The target is a RidA family protein.

Target sequence: MGCRIGPFVMTSGIFGMDPETRKAPDDIEGQCRLMFANIRRVMEAAGGSTDDIIKMVVWTKDKSFKDAMNNEWAAMFPDPHSRPARHTMLYSAFSGNYLIQCEIFAVLSSDR

Starting minibinder sequence: SKPFDFDEARRYIKKGRELAKKVPSKRDKAPTELLISELAENVAQKKIPEPGARLHARALARLVKNPKLLQ

The predicted pose of the binder on its target:
Amino acid sequence: MGCRIGPFVMTSGIFGMDPETRKAPDDIEGQCRLMFANIRRVMEAAGGSTDDIIKMVVWTKDKSFKDAMNNEWAAMFPDPHSRPARHTMLYSAFSGNYLIQCEIFAVLSSDR
Amino acid sequence: SKPFDFDEARRYIKKGRELAKKVPSKRDKAPTELLISELAENVAQKKIPEPGARLHARALARLVKNPKLLQ
């Protein structure tokens, strides 16, 4: 879920939930794939693109989940010199079967 | 890729602070000030850019060059 305020996009938690089924797969690879697809969906709905993202905060349930997250991260942000700022934290209090979430901050180049 | 230009980033921070004073609504003023603060923190070391410093600087430059985006 995202909130647009002028040129700014700031979101609450974005999860690896399939928006059609409203369910998350049990595996971390599936959740990461869906979470990053949902990031793109939020940015497009706001009238921007993932290129407008400047910061991402990521929470993972286990340290080992960073590998799957990093694969999707490198795919979305392929230039290692122009990637968003990123903070990653351990978090054990997810609801349901969620393993990962993020929040993003972006600055759009136009109002649409 | 080209090296991060710390002096240019500091110039945009200064311009951004002047811009923020003129932003009419607190709705746009507060996140503008947050962006400036985060970039200033990222460049304080003057040696190696923090992750995301390029994108923060680019974002601030967008606002400085096109202040009508802020209301």

Everything said here about structures and binding comes from computed predictions, not from measurements.

## Step 1: positions 27 and 52

The starting design, our first baseline, receives p.Arg27Gly and p.Gly52Glu together. Binder Arg27, in helix 2, rests against target Ile5, while binder Gly52, in helix 3, grazes target Arg83, Pro84 and Ala85. Per the model, the pair probably lowers affinity sharply, and it is dropped. No reliable bound arrangement emerges. Glutamate may crowd the target, or glycine may cost packing and helix stability, but the effects cannot be separated.

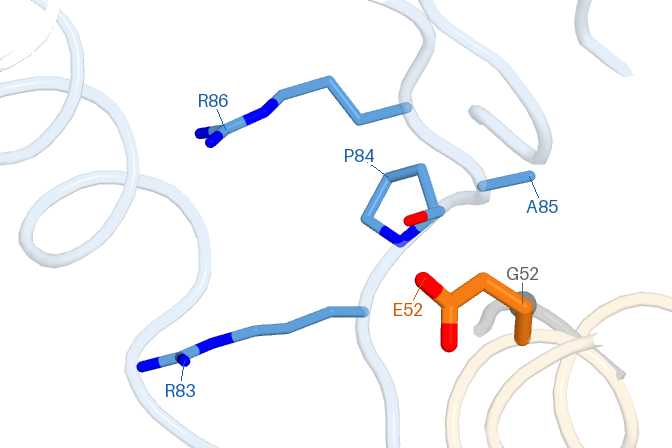
The p.Gly52Glu site beside target Arg83 to Arg86, with the old residue gray, the new one orange and the target's residues blue. The close-ups each come from a single predicted structure, whose polar contacts are dashed; the discussion ignores those that don't recur across predictions.

## Step 2: position 54

The edit p.Arg54His replaces a helix 3 arginine that hydrogen-bonds to the backbone of target His81. With it, the modelled complex seems more loosely bound, so arginine stays. The binder can no longer be placed with confidence; histidine may be too short to reach that backbone.

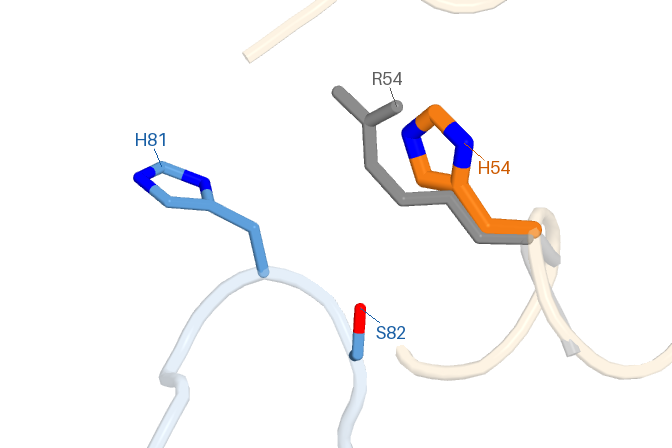
The p.Arg54His site with target His81 and Ser82.

## Step 3: position 55

Next, p.Leu55Lys changes a helix 3 leucine lying against target Ile54, Ser82, Arg83 and Pro84. Predicted binding improves relative to the baseline, and the edit is carried forward. Lysine keeps that packing and adds hydrogen bonds to the backbone of target Asp51 and Ile53. Its hydrocarbon stem likely stands in for leucine while its amine reaches the carbonyls. Elsewhere, binder Leu34 and Glu38 gain packing, although binder Arg58 and Arg62 lose polar links to target Asp51 and Asp52, respectively.

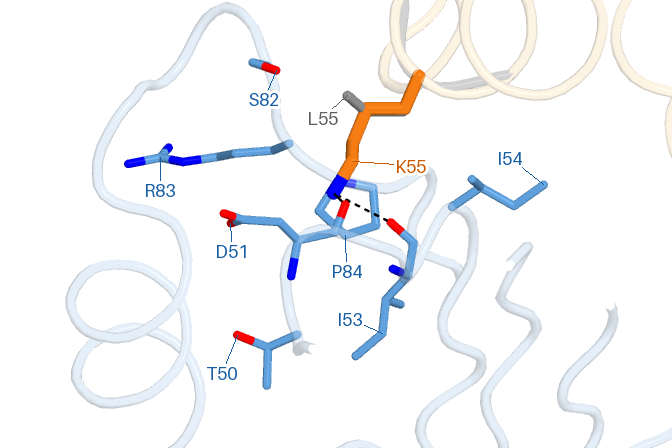
The p.Leu55Lys site among target Asp51, Ile53, Ile54 and Ser82 to Pro84.

## Step 4: positions 54 and 69

This step pairs p.Arg54Met with p.Leu69Ile. The arginine bonds to the backbone of target His81, and the leucine, in the binder's tail, touches target Pro7 and Asp111. The pair is predicted to weaken binding greatly and is set aside. Methionine only brushes target His81, and isoleucine retains target Pro7 alone. The missing hydrogen bond is a plausible cause, given step 2, but neither edit is isolated here.

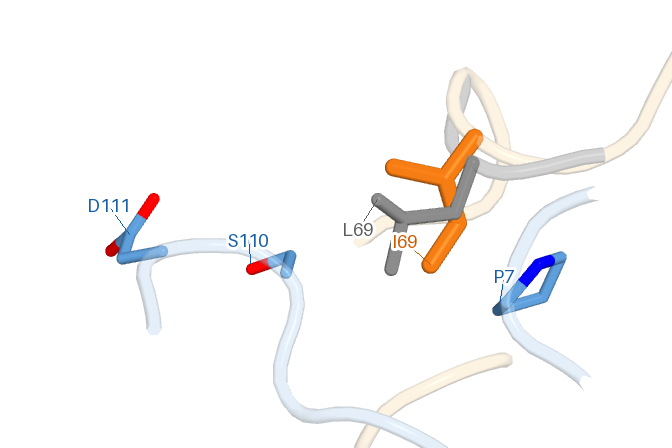
The p.Leu69Ile site with target Pro7, Ser110 and Asp111.

## Step 5: position 28

In helix 2, p.Asp28Ile replaces an aspartate that skims target Ile5 through Phe8. The target is expected to find this binder a much tighter partner, and it becomes the baseline. Isoleucine settles on target Gly6, while binder Pro31 gains contact with target Met10 and binder Thr32 with target Phe8. A nonpolar side chain probably suits this uncharged patch better than a carboxylate that must shed water, letting the helix sit closer.

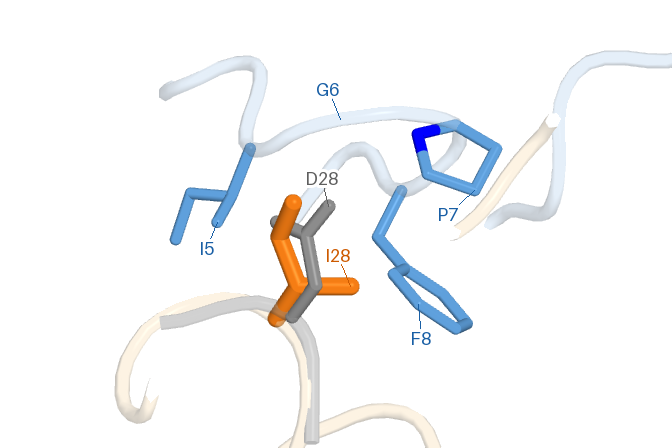
The p.Asp28Ile site beside target Ile5, Gly6, Pro7 and Phe8.

## Step 6: position 59

The edit p.Ala59Leu enlarges a helix 3 alanine facing target Val107. In its presence, computed binding appears greatly diminished, and alanine is retained. The prediction yields no trustworthy complex to inspect. Most likely the space fits a methyl group, and leucine pushes the surfaces apart.

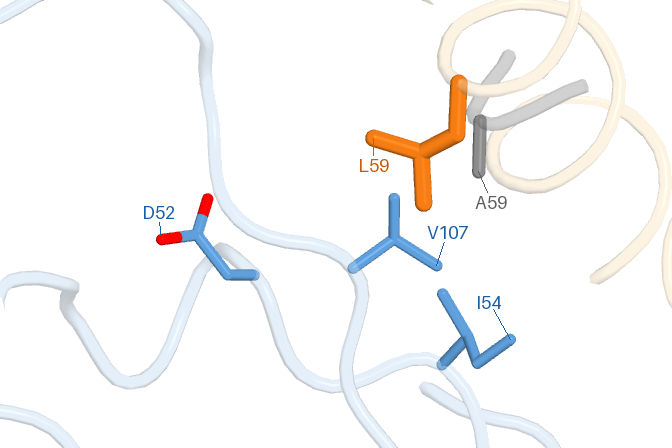
The p.Ala59Leu site with target Asp52, Ile54 and Val107.

## Step 7: position 34

Here p.Leu34Trp changes a helix 2 leucine that leans on target Phe105. Per the model, it probably lowers affinity, so the baseline stands. Tryptophan keeps that contact and also reaches target Ile54 and Lys55, but binder Leu35 and Glu38 lose their packing. The indole seems to make its contacts at its neighbours' expense.

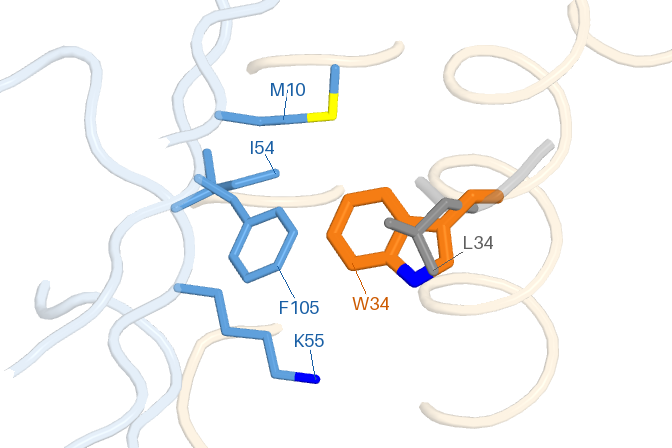
The p.Leu34Trp site with target Met10, Ile54, Lys55 and Phe105.

## Step 8: position 28 again

The edit p.Ile28Trp replaces the isoleucine sitting on target Gly6. With it, the predicted complex seems far more loosely bound, and isoleucine stays. No dependable binding mode is found. Taken with step 5, this suggests that the site favors a nonpolar group of moderate size.

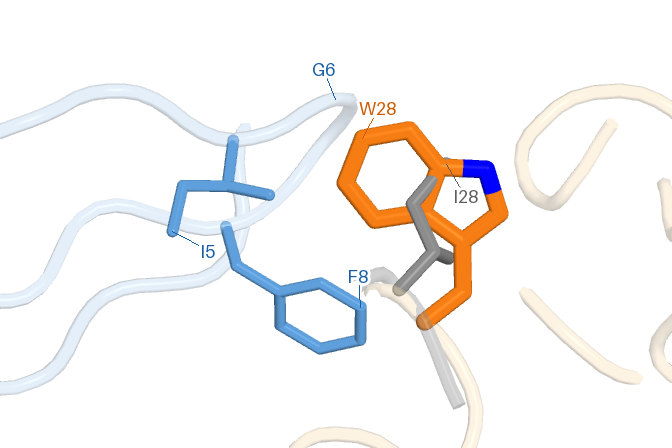
The p.Ile28Trp site with target Ile5, Gly6 and Phe8.

## Step 9: position 58

In helix 3, p.Arg58Thr removes an arginine that now hydrogen-bonds to target Ser82. Predicted binding is essentially unchanged relative to the baseline, which is kept. Threonine makes no lasting contact with the target, so the hydrogen bond appears to be worth little, perhaps because water replaces it easily.

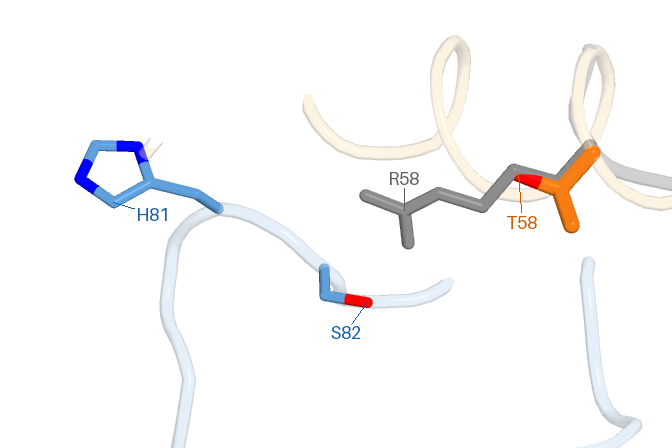
The p.Arg58Thr site with target His81 and Ser82.

## Step 10: position 3

The edit p.Pro3Glu alters a proline in the binder's N-terminal loop that has no persistent target contact. It has no appreciable effect on modelled binding and is not adopted. Glutamate also stays clear of the target, presumably too distant for its charge to matter.

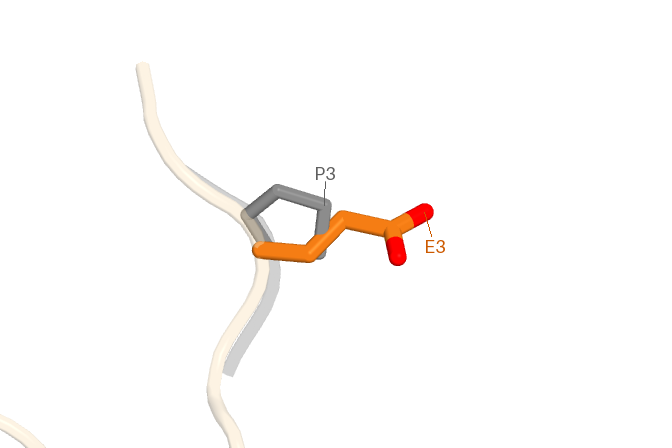
The p.Pro3Glu site, with no target residue near enough to draw.

## Step 11: position 58 again

Now p.Arg58Gly removes the whole side chain that bonds to target Ser82. The target is expected to find this a roughly equal partner, and the baseline holds. Glycine has no stable contact, and binder Lys55 slips off target Pro84. As with threonine, the arginine looks dispensable, even though glycine is a poor helix former.

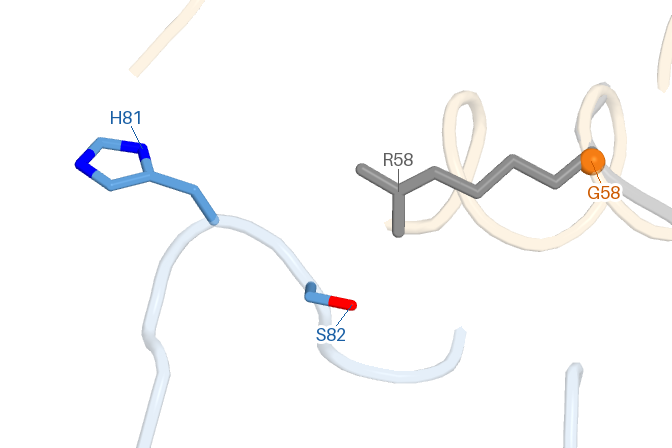
The p.Arg58Gly site with target His81 and Ser82.

## Step 12: position 70

In the tail, p.Leu70Tyr replaces a leucine nestled against target Pro7 and Phe8. In its presence, predicted binding appears much diminished, so leucine remains. Tyrosine holds target Pro7 but loses Phe8, and binder Glu38 leaves target Phe105. The longer, rigid ring with its polar tip probably fits this nonpolar surface poorly.

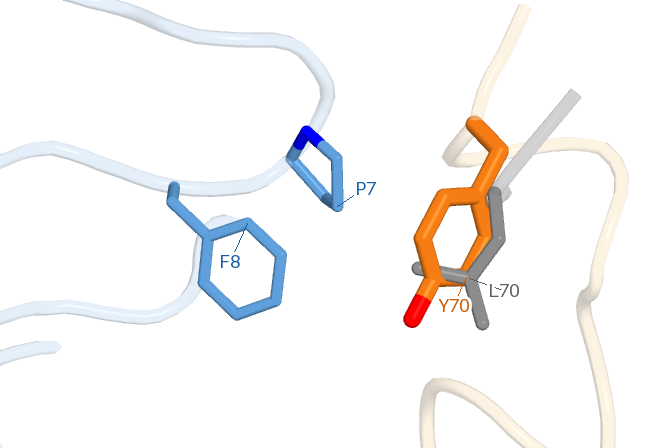
The p.Leu70Tyr site with target Pro7 and Phe8.

## Step 13: position 38

The edit p.Glu38Asp shortens a helix 2 glutamate that lies against target Lys55 and Phe105 and forms a salt bridge with that lysine. Per the model, it probably leaves affinity about the same, and glutamate is kept. Aspartate gives up target Phe105 but preserves its packing and salt bridge with the lysine, suggesting that charge matters more than length.

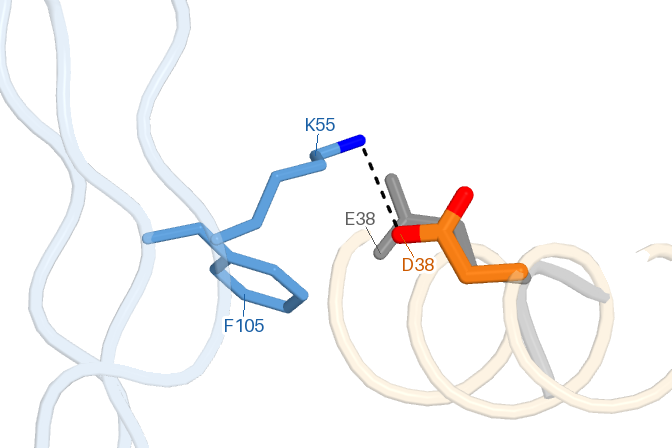
The p.Glu38Asp site with target Lys55 and Phe105.

## Step 14: position 35

Next, p.Leu35Phe changes another helix 2 leucine touching target Phe105. The modelled complex seems much more loosely bound, and the edit is dropped. The ring moves onto target Phe8, Ile54 and Val107, while binder Pro31, Leu34 and Glu38 each lose packing. As at position 34, extra bulk may unseat the helix, and contacts gained by binder Arg54 and Leu69 do not compensate.

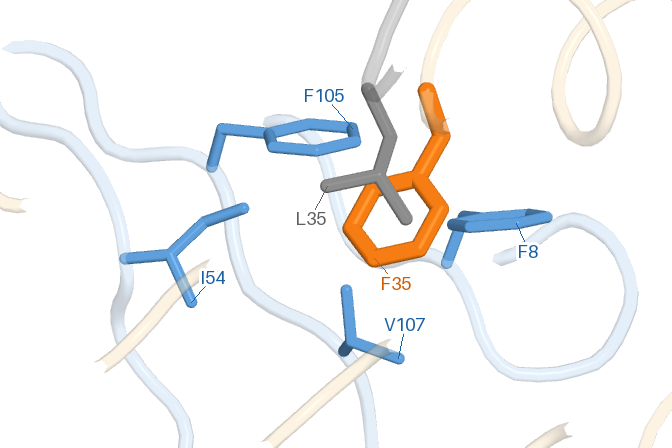
The p.Leu35Phe site with target Phe8, Ile54, Phe105 and Val107.

## Step 15: position 62

In helix 3, p.Arg62Leu replaces an arginine that hydrogen-bonds to the backbone of target Val107 and rests on target Ser109. Computed binding is about level with the baseline, which stays. Leucine keeps the packing without the hydrogen bond, so that bond seems unnecessary.

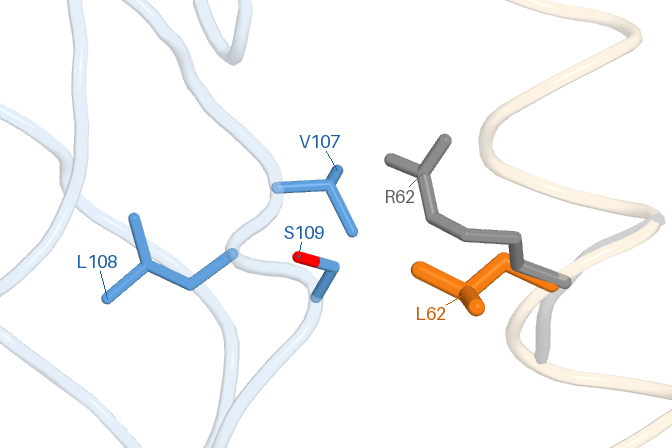
The p.Arg62Leu site with target Val107, Leu108 and Ser109.

## Step 16: position 69

The edit p.Leu69Tyr changes the tail leucine that, in this baseline, touches target Asp111. It is predicted to have little effect on binding and is not carried forward. Tyrosine lies against target Pro7 and Ser110 instead; the loop probably has room to accommodate a ring here.

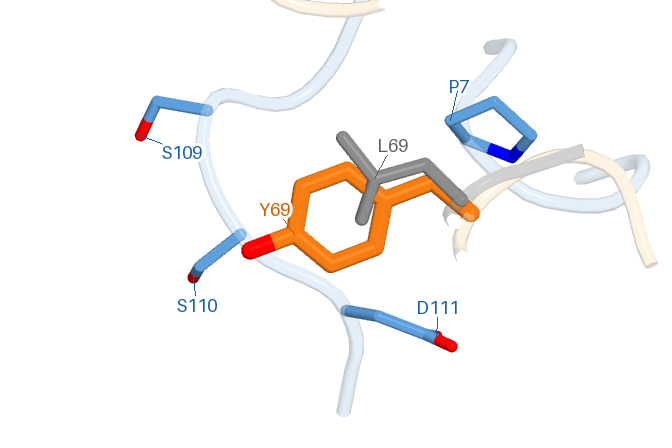
The p.Leu69Tyr site with target Pro7 and Ser109 to Asp111.

## Step 17: positions 42 and 49

This step combines p.Asn42Met, in helix 2, with p.Pro49Asp, in the following loop. Neither original residue consistently touches the target. The target is expected to find the result a tighter partner, and both edits join the baseline.

Methionine only grazes target Ala85, and aspartate target Ala85 and Arg86. Binder Arg54 recovers its bond to the backbone of target His81, which had lapsed, while binder Lys55 loses contact with target Ile54. Attraction between the aspartate and target Arg86 might help, but such light contacts do not really explain the gain, and neither edit can be credited alone.

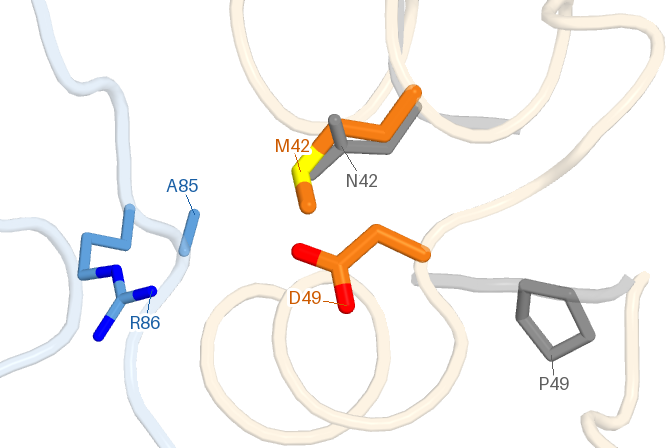
The p.Pro49Asp and p.Asn42Met sites near target Ala85 and Arg86, with the old binder overlaid on the new pose.

## Step 18: position 55 again

The edit p.Lys55Tyr replaces the binder lysine that bonds to the backbone of target Asp51 and Ile53 and lies along target Ser82 to Pro84. In its presence, modelled binding appears diminished, so lysine stays. Tyrosine covers similar ground, plus target Ile54, but bonds to the backbone of target Ser82 instead. Binder Arg58 engages target Asp51, while binder Arg54 and Arg62 lose their backbone bonds. Lysine's advantage over both leucine and tyrosine probably lies in the carbonyls its amine reaches.

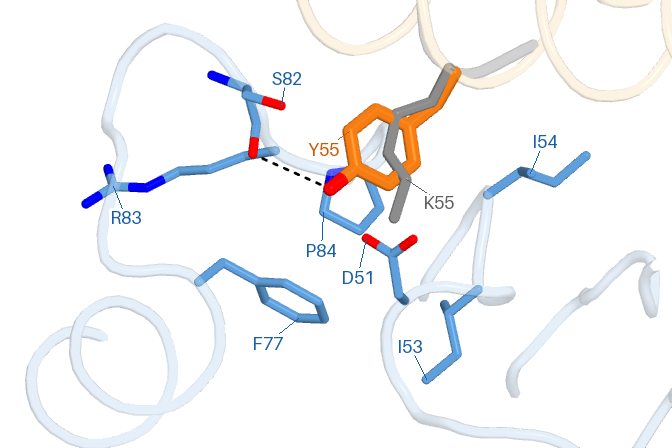
The p.Lys55Tyr site among target Asp51, Ile53, Ile54, Phe77 and Ser82 to Pro84.

## Step 19: position 69 again

Here p.Leu69Tyr is applied to the updated baseline, where the leucine contacts target Pro7. Per the model, it probably makes no real difference to affinity, and leucine is retained. Tyrosine touches target Pro7 and Asp111, which again suggests room for a ring but no benefit from one.

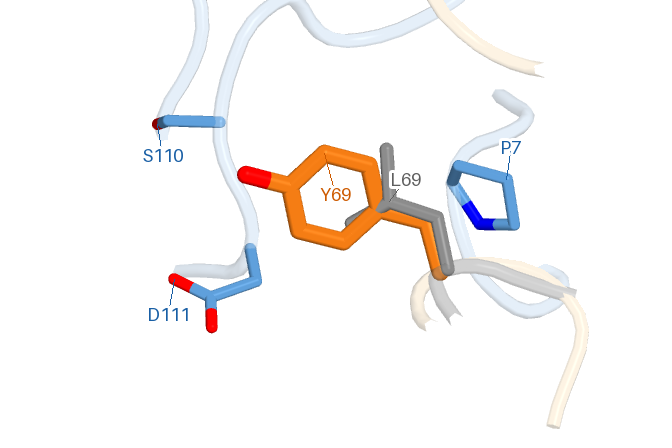
The p.Leu69Tyr site with target Pro7, Ser110 and Asp111.

## What the predictions favor

The best design carries p.Asp28Ile, p.Asn42Met, p.Pro49Asp and p.Leu55Lys. It is predicted to bind far better than the start, with a confidently modelled interface.

Final sequence: SKPFDFDEARRYIKKGRELAKKVPSKRIKAPTELLISELAEMVAQKKIDEPGARKHARALARLVKNPKLLQ

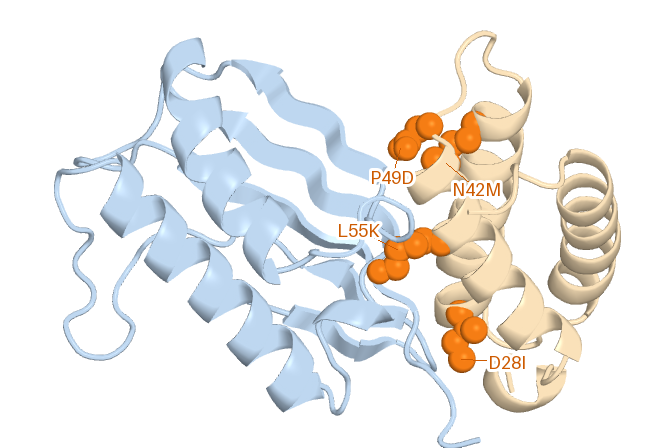
The whole final complex, with the target pale blue, the binder pale orange and the side chains that differ from the start as orange spheres.

The predictions favor a binder that covers the target's nonpolar surface, around Gly6 to Phe8, Met10, Phe105 and Val107, with modestly sized side chains. On the binder, that means isoleucine at 28, leucine at 34, 35 and 70, and a small alanine at 59. Binder Pro31 and Leu63 also pack here, though neither is varied.

On the polar side, they favor lysine at binder position 55 for the backbone of target Asp51 and Ile53, and arginine at binder position 54 for the backbone of target His81. Either acidic residue at binder position 38 pairs with target Lys55. Binder Met42 and Asp49 are favored as a pair, while positions 3, 58 and 62 tolerate the edits tried, and 69 accepts tyrosine.

The main thing to avoid is extra bulk in the packed face: tryptophan at 28 or 34, phenylalanine at 35, tyrosine at 55 or 70, and leucine at 59 all lower predicted affinity. A larger side chain can touch more of this target while costing its neighbours their own contacts.